Biochemist: The target is molybdenum cofactor biosynthesis protein B from Deinococcus.

Its sequence is: MTDLSPSPATTAHHAAAPRSVRAAVLTVSDTRSEETDTSGQYLLAELRAGGHEVVGYRVVKDDALIIRSTLTDFMRDAVVVISSGGTGITGRDVTIPVVESLLTKPMPGFGELFRMLSYREVGGAAMLSRAVGGLAGHTLLFALPGSLNAVRTAWEGLLRDELGHLAFEVARHGQPGTAQPGQAGGVG

The starting minibinder is: MLSDRYYRIMQEAVEAIIEFATPEERERARRGLANINRMSYEELIALFLIIFKMQFRGLVEGPTEEERRAFSVISRLLARRFDELIREDERR

Folding the sequences together gives this model.
Amino acid sequence: MTDLSPSPATTAHHAAAPRSVRAAVLTVSDTRSEETDTSGQYLLAELRAGGHEVVGYRVVKDDALIIRSTLTDFMRDAVVVISSGGTGITGRDVTIPVVESLLTKPMPGFGELFRMLSYREVGGAAMLSRAVGGLAGHTLLFALPGSLNAVRTAWEGLLRDELGHLAFEVARHGQPGTAQPGQAGGVG
Amino acid sequence: MLSDRYYRIMQEAVEAIIEFATPEERERARRGLANINRMSYEELIALFLIIFKMQFRGLVEGPTEEERRAFSVISRLLARRFDELIREDERR
């Protein structure tokens, strides 16, 4: 008996974090199909390679009602929803306002951090990019620019490593944004 | 630039989310906040990443509203410093 280090839940959480979540991907584009959606296909491949379950994927037009309904449908099954496209500054680029309207706990600084990472890749062009993220009810929801380079920057720089930690918290609490798992009746 | 109150709030938020930050990340964040006006571009990215990780991992159990406001203040100050560095770099 030589190990006097405590084995608190904190240590167990850090050492044993699960690596899987249920995720969905939305691509917003007026011009792409599932077949030509390189950004969406990249995310699907990366999510599967990380061991995550993809529970939804769609390519939709840049239309606020369609985007909102698709996101809310995905949120029923997914713990994480990643949307790309429709984030520019034109009149049809409506994804950011739609996603912002769904966020209950926005992540301050997400867009700024994305632009800083993107600046390393593309210089001053990055300053036109918009991105948001946060908690929408019990689902983490992210809106990214639509280019493959932008999606790769956000995935590799911000999201890939963190989804493993998210999976651990979901397993412990049932869903993001909940205070107490396992309260439903009949628990013995 | 930052008031003592903001420094205290930011430091408390960093300490409260210790499960998701390594000792090295916490120390780097503390030093960065103390020296925000002298930070380099790469130091700003590193500090932002630490703050993002705390926010991301804390969403399940949730920081307090005051801590979320402090993260917002930190993020705006980091973004302002980043803009300054970009302008300096582009002007040579």

All structures and binding outcomes here are computational predictions, not measurements.

Does E42Y/G62E strengthen binding to the target?

Structural biologist: No, predicted binding gets weaker. The binder's E42, on helix 3, only grazes target R120, and its loop residue G62 grazes target K105. The edited binder cannot be placed reliably, so contacts don't reveal which edit is responsible. The starting design remains the incumbent.

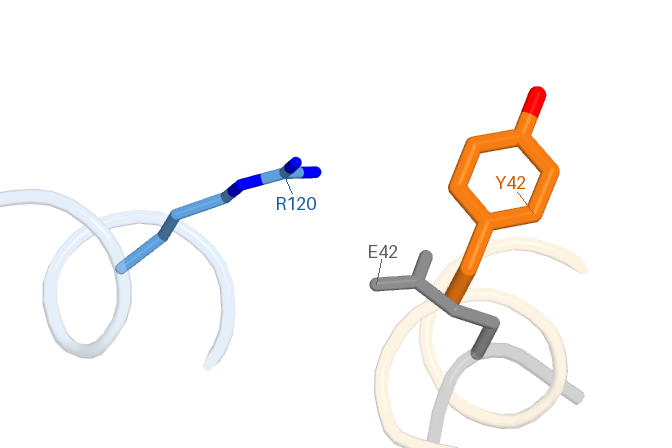
E42Y is shown near target R120, with the old side chain gray, the new one orange and the target blue. Here and below, any dashes link polar atoms that lie close in one sampled model; the text goes by what most predictions agree on, which may be fewer bonds.

Biochemist: Relative to the incumbent, would V60L be expected to raise or lower binding?

Structural biologist: Raise it, most likely. In the binder's loop after helix 3, V60 rests against target E169 and H173. Leucine instead reaches target L140 and L166, plausibly better company for a hydrophobic side chain. Binder F52 also gains contact with target E162, while binder E61 loses its hydrogen bond to H173. V60L is carried forward.

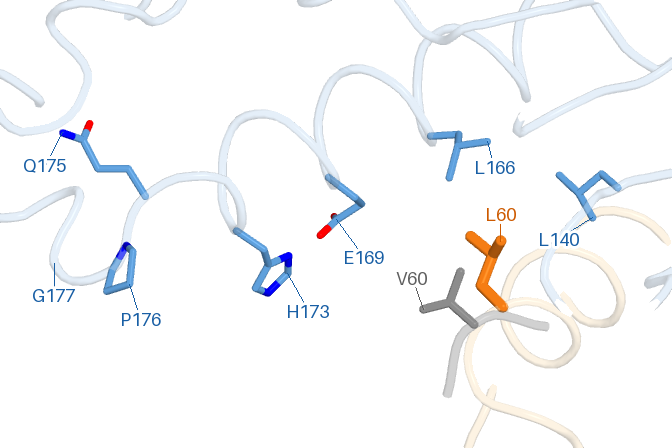
V60L is shown among target residues including L140, L166, E169 and H173.

Biochemist: Does E42F tend to improve or spoil binding?

Structural biologist: It is predicted to spoil it badly. Binder E42 has no consistent target contact in the incumbent, yet with phenylalanine there is no dependable model of the complex. The contacts don't explain this, though both candidates with an aromatic ring here fare poorly.

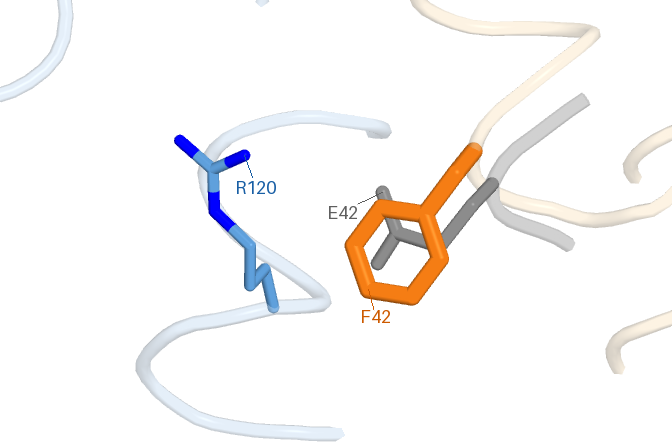
E42F is shown with target R120.

Biochemist: How does R68M/E90M compare with the incumbent?

Structural biologist: It probably outperforms it, and both helix 4 edits are kept. Binder M68 lies against target K105 as arginine did, perhaps preserving the packing without pairing two positive charges. Binder M90, like the glutamate, only skims target Y119 and G124, and now M127 too. Neither edit can be credited alone.

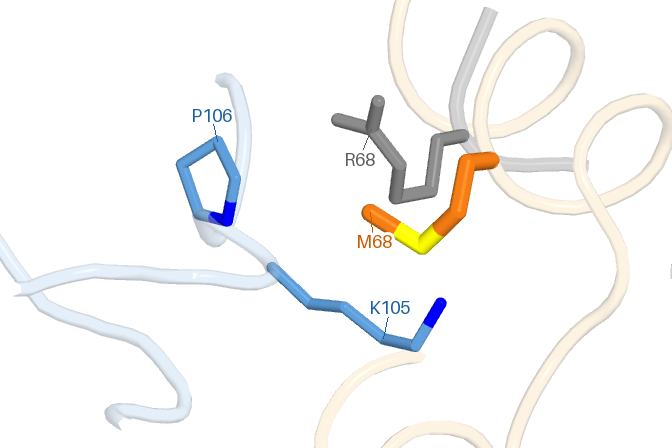
R68M is shown beside target K105 and P106.

Biochemist: Does F48Y give the target a stronger partner?

Structural biologist: No, a weaker one is predicted. On binder helix 3, either ring sits against target G109, E112, L113 and M116. Elsewhere, the incumbent's salt bridge from E42 to target R120 disappears, and binder L59 leaves target K105 and M107. The added hydroxyl may be awkward to accommodate, so F48 stays.

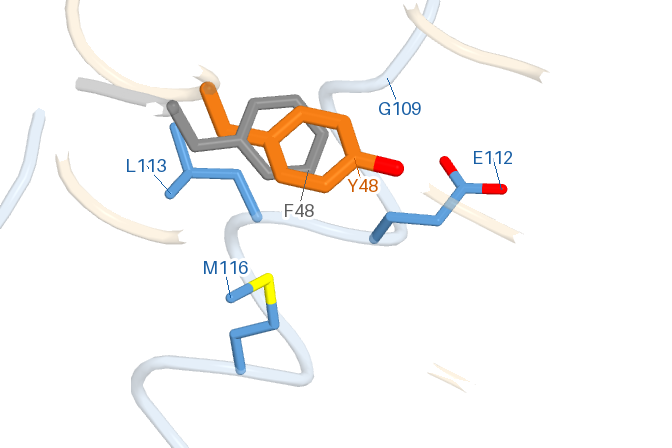
F48Y is shown with target G109, E112, L113 and M116.

Biochemist: What does E42D do to binding?

Structural biologist: Nothing notable; predicted binding holds steady. Aspartate is shorter but retains the salt bridge to target R120, suggesting that either acid serves here. The incumbent keeps E42.

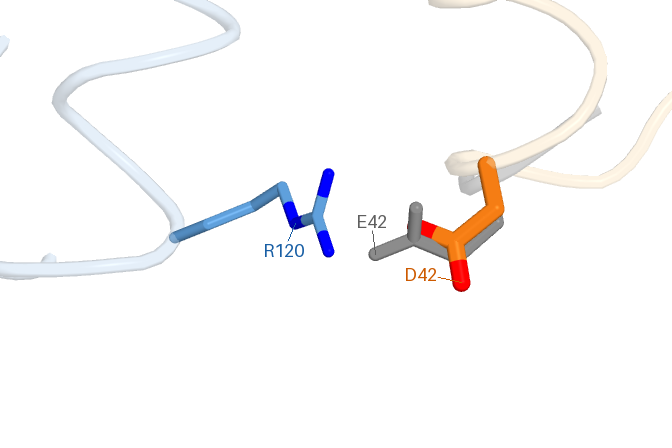
E42D is shown next to target R120.

Biochemist: Does L44Q/L49P strengthen binding?

Structural biologist: No, modelled binding gets far weaker. These binder leucines on helix 3 contact target M116 and L113, respectively, and without them no reliable binding arrangement emerges. Glutamine puts a polar group at a hydrophobic contact, and proline can disrupt a helix, so either could be to blame.

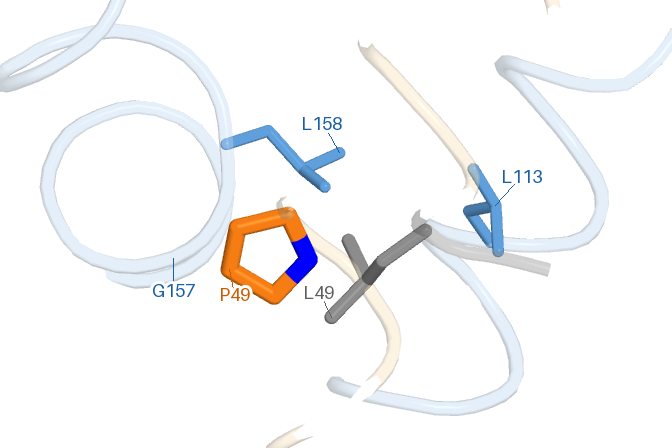
L49P is shown with target L113, G157 and L158.

Biochemist: Would S72A be expected to raise or lower binding?

Structural biologist: Neither; it would likely leave binding unchanged. Both serine and alanine on binder helix 4 touch target P108, so the hydroxyl appears dispensable. The incumbent retains S72.

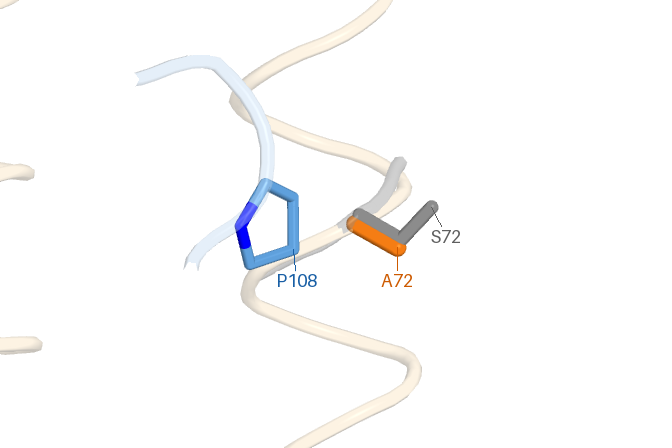
S72A is shown beside target P108.

Biochemist: Does L49Y/L60H tend to improve or spoil binding?

Structural biologist: It tends to spoil it in the predictions. Binder Y49 keeps target L113 and adds L158 and a hydrogen bond to E162. However, binder H60 gives up target L140 and L166 for P176, and the neighbouring binder L59 changes partners. Losing that hydrophobic anchoring may outweigh tyrosine's new contacts, but the edits aren't separated. Both leucines stay.

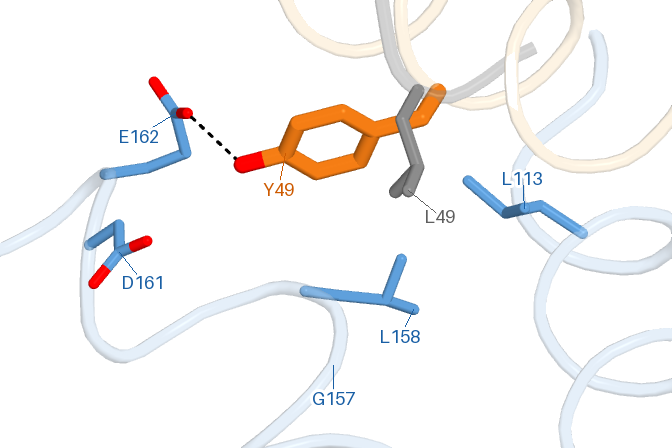
L49Y is shown with target L113, G157, L158, D161 and E162.

Biochemist: How does F56M/F71L fare against the incumbent?

Structural biologist: It probably underperforms by a wide margin. F56, on binder helix 3, fits among target M107, L140, F142, E162 and L163, whereas methionine misses L140 and L163. On helix 4, binder F71 covers target P108, while leucine finds no lasting contact. Both rings may supply broad surfaces that their replacements cannot match.

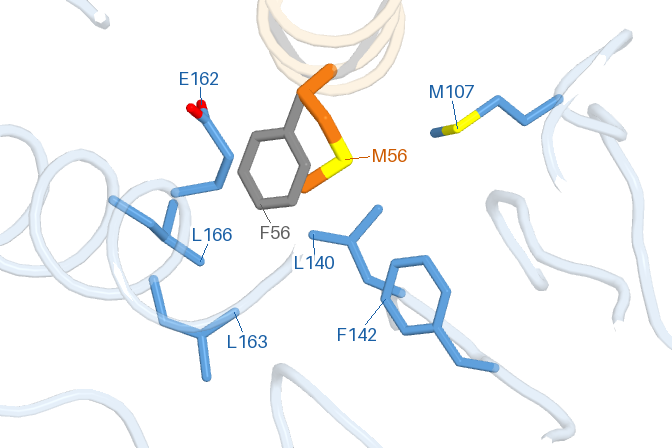
F56M is shown among target M107, L140, F142, E162, L163 and L166.

Biochemist: Would L44V make a stronger partner for the target?

Structural biologist: Yes, a stronger one is predicted, and this candidate becomes the incumbent. Valine keeps leucine's contact with target M116, but the binder settles differently. Its F20 gains target H165, its Y41 packs against target R120, and its I45 reaches target L117. Some contacts go, including the hydrogen bond from binder Q55 to the backbone of target P108. The smaller side chain may let helix 3 seat more favorably.

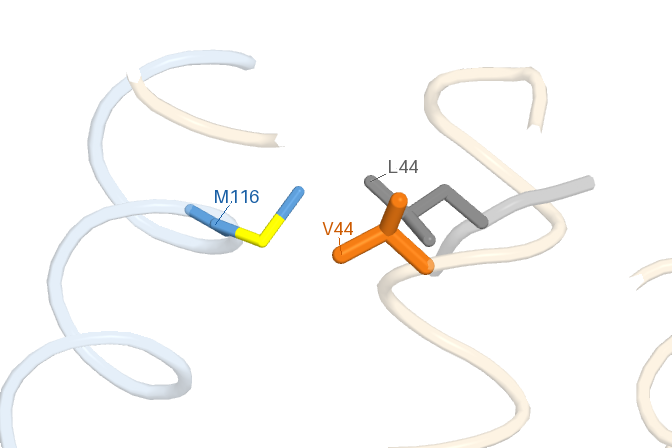
L44V is shown against target M116.

Biochemist: What does L49G do to binding?

Structural biologist: It sharply weakens predicted binding. Binder L49 leans on target L113, which glycine hardly reaches, and the binder moves on the target. Glycine removes the hydrophobic side chain and tends to destabilize helices; both effects could contribute. The edit is dropped.

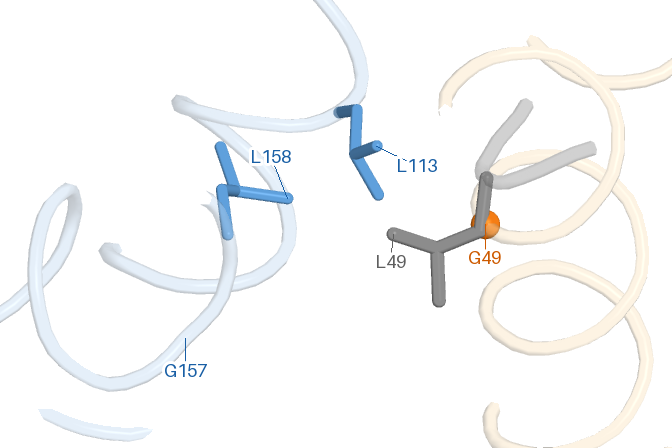
L49G is shown near target L113, G157 and L158.

Biochemist: Does Q55R strengthen binding?

Structural biologist: No, computed binding gets much weaker. Q55, on binder helix 3, nestles against target M107 and L135. Arginine merely brushes target M107 and P108, and in the altered arrangement binder F52 loses target F142. A long, charged side chain seems ill suited to this nonpolar patch.

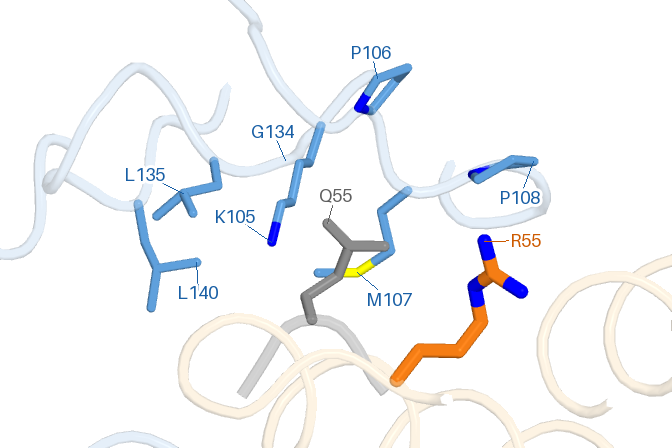
Q55R is shown with target residues including M107, P108 and L135.

Biochemist: Would you expect D89T to raise or lower binding?

Structural biologist: Lower it, most likely by a lot. D89, on binder helix 4, hydrogen-bonds to target Y119, while threonine scarcely meets it. A carboxylate is a good acceptor for a tyrosine hydroxyl, so that bond may secure this end of the interface. Binder helix 3 also loses contacts with target M107, M116 and L117.

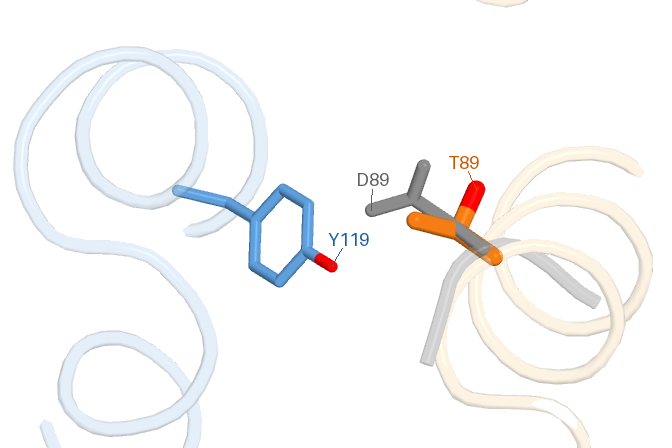
D89T is shown beside target Y119.

Biochemist: Is L59M/L60W likely to improve or spoil binding?

Structural biologist: It is expected to spoil it severely. In the incumbent's loop, L59 lies on target E169, V170, H173 and P176, and L60 on target L135, H138, L140, L166 and P176. The new residues roughly exchange roles: binder M59 takes target M107, L135 and L140, while binder W60 takes target L166, V170 and H173. Tryptophan may be too bulky for leucine's niche, though methionine could share the blame.

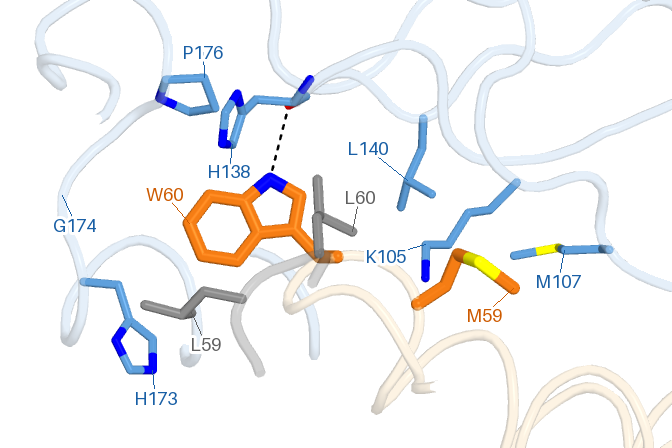
L60W and L59M are shown with target residues including M107, H138, L140, H173 and P176.

Biochemist: How does F48M/S75D compare with the incumbent?

Structural biologist: It probably falls far short. Binder M48 holds target L113 and M116 but loses the ring's contacts with G109 and E112. On helix 4, binder S75 touches target P108, whereas aspartate meets G109. The binder shifts, and its K53 loses a salt bridge to target E162. The missing ring, the added charge or both could be responsible.

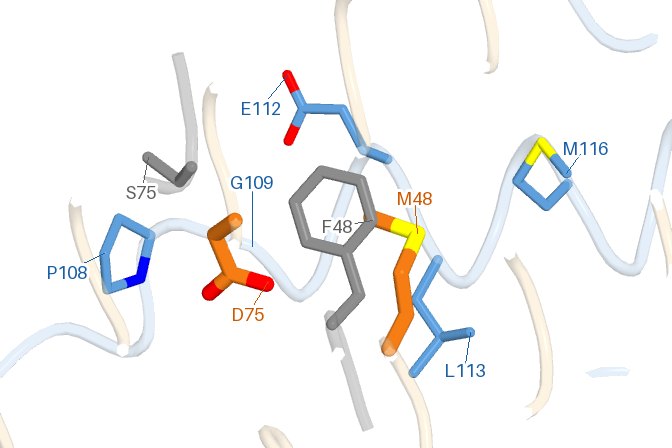
F48M and S75D are shown with target P108, G109, E112, L113 and M116.

Biochemist: Does P63F give the target a stronger partner?

Structural biologist: No, a far weaker one, by prediction. Either residue in this binder loop hydrogen-bonds through its backbone to target K105, so the local contact doesn't explain it. The binder repositions, with its F20 leaving target H165 and its I45 leaving target L117. Proline's rigidity may help hold the loop in shape.

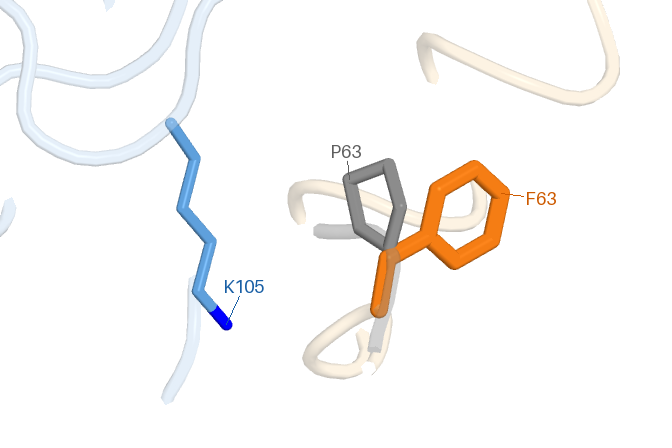
P63F is shown next to target K105.

Biochemist: What does Y41T do to binding?

Structural biologist: It greatly weakens modelled binding. Y41, on binder helix 3, presses against target M116, Y119 and R120 and hydrogen-bonds to the M116 backbone. Threonine keeps no stable contact, presumably being too short to span the gap, and the binder shifts. The incumbent stands.

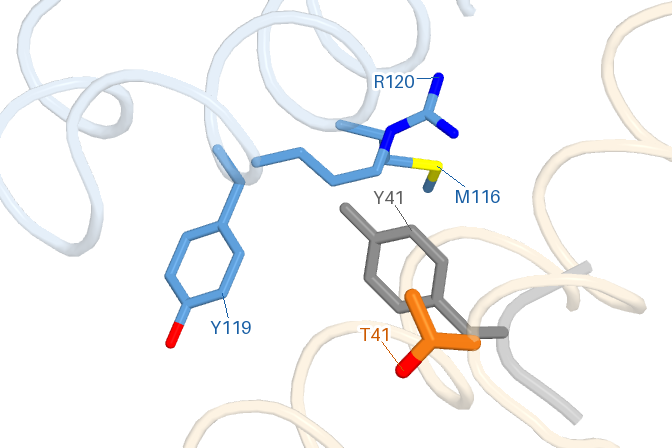
Y41T is shown with target M116, Y119 and R120.

Biochemist: Which design comes out best overall?

Structural biologist: The one carrying L44V/V60L/R68M/E90M, which is predicted to bind far better than the start and has a confidently modelled interface.

Its sequence is: MLSDRYYRIMQEAVEAIIEFATPEERERARRGLANINRMSYEEVIALFLIIFKMQFRGLLEGPTEEEMRAFSVISRLLARRFDELIREDMRR

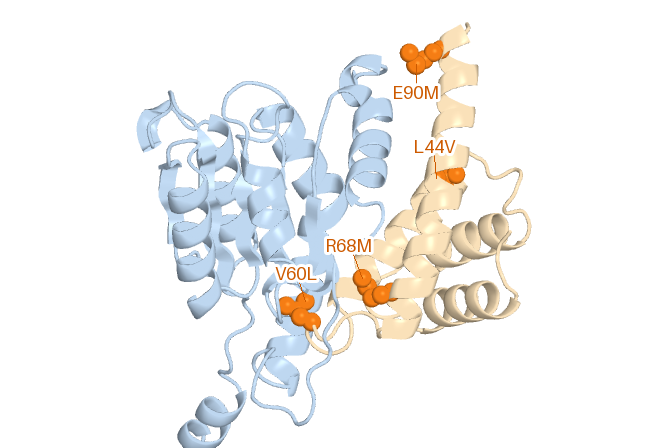
The whole final complex is shown with the target pale blue, the binder pale orange and the side chains that differ from the start as orange spheres.

Biochemist: What does this target want from a binder?

Structural biologist: The predictions favor a closely fitted hydrophobic face on helix 3. Binder F48, L49, F52 and F56 cover a target surface that includes M107, L113, M116, L140 and F142. Size matters in both directions: at binder position 44, valine beats leucine against target M116, while at loop position 60, leucine beats valine and reaches target L140 and L166.

Around that core, they favor binder Y41 for its reach and its hydrogen bond to the target backbone, Q55 against target M107 and L135, and D89 as a partner for target Y119. The binder also does best with proline at 63 and either acid at 42, facing target R120. Serine or alanine serves at binder position 72, and the methionines at 68 and 90 are supported only as a pair.

In the binder, the predictions argue against aromatic rings at 42, tyrosine at 48, glycine at 49, arginine at 55, phenylalanine at 63, and threonine at 41 or 89. Proline at 49, methionine at 48 or 56, and histidine or tryptophan at 60 also look unfavorable, with less certainty because each comes with a second edit.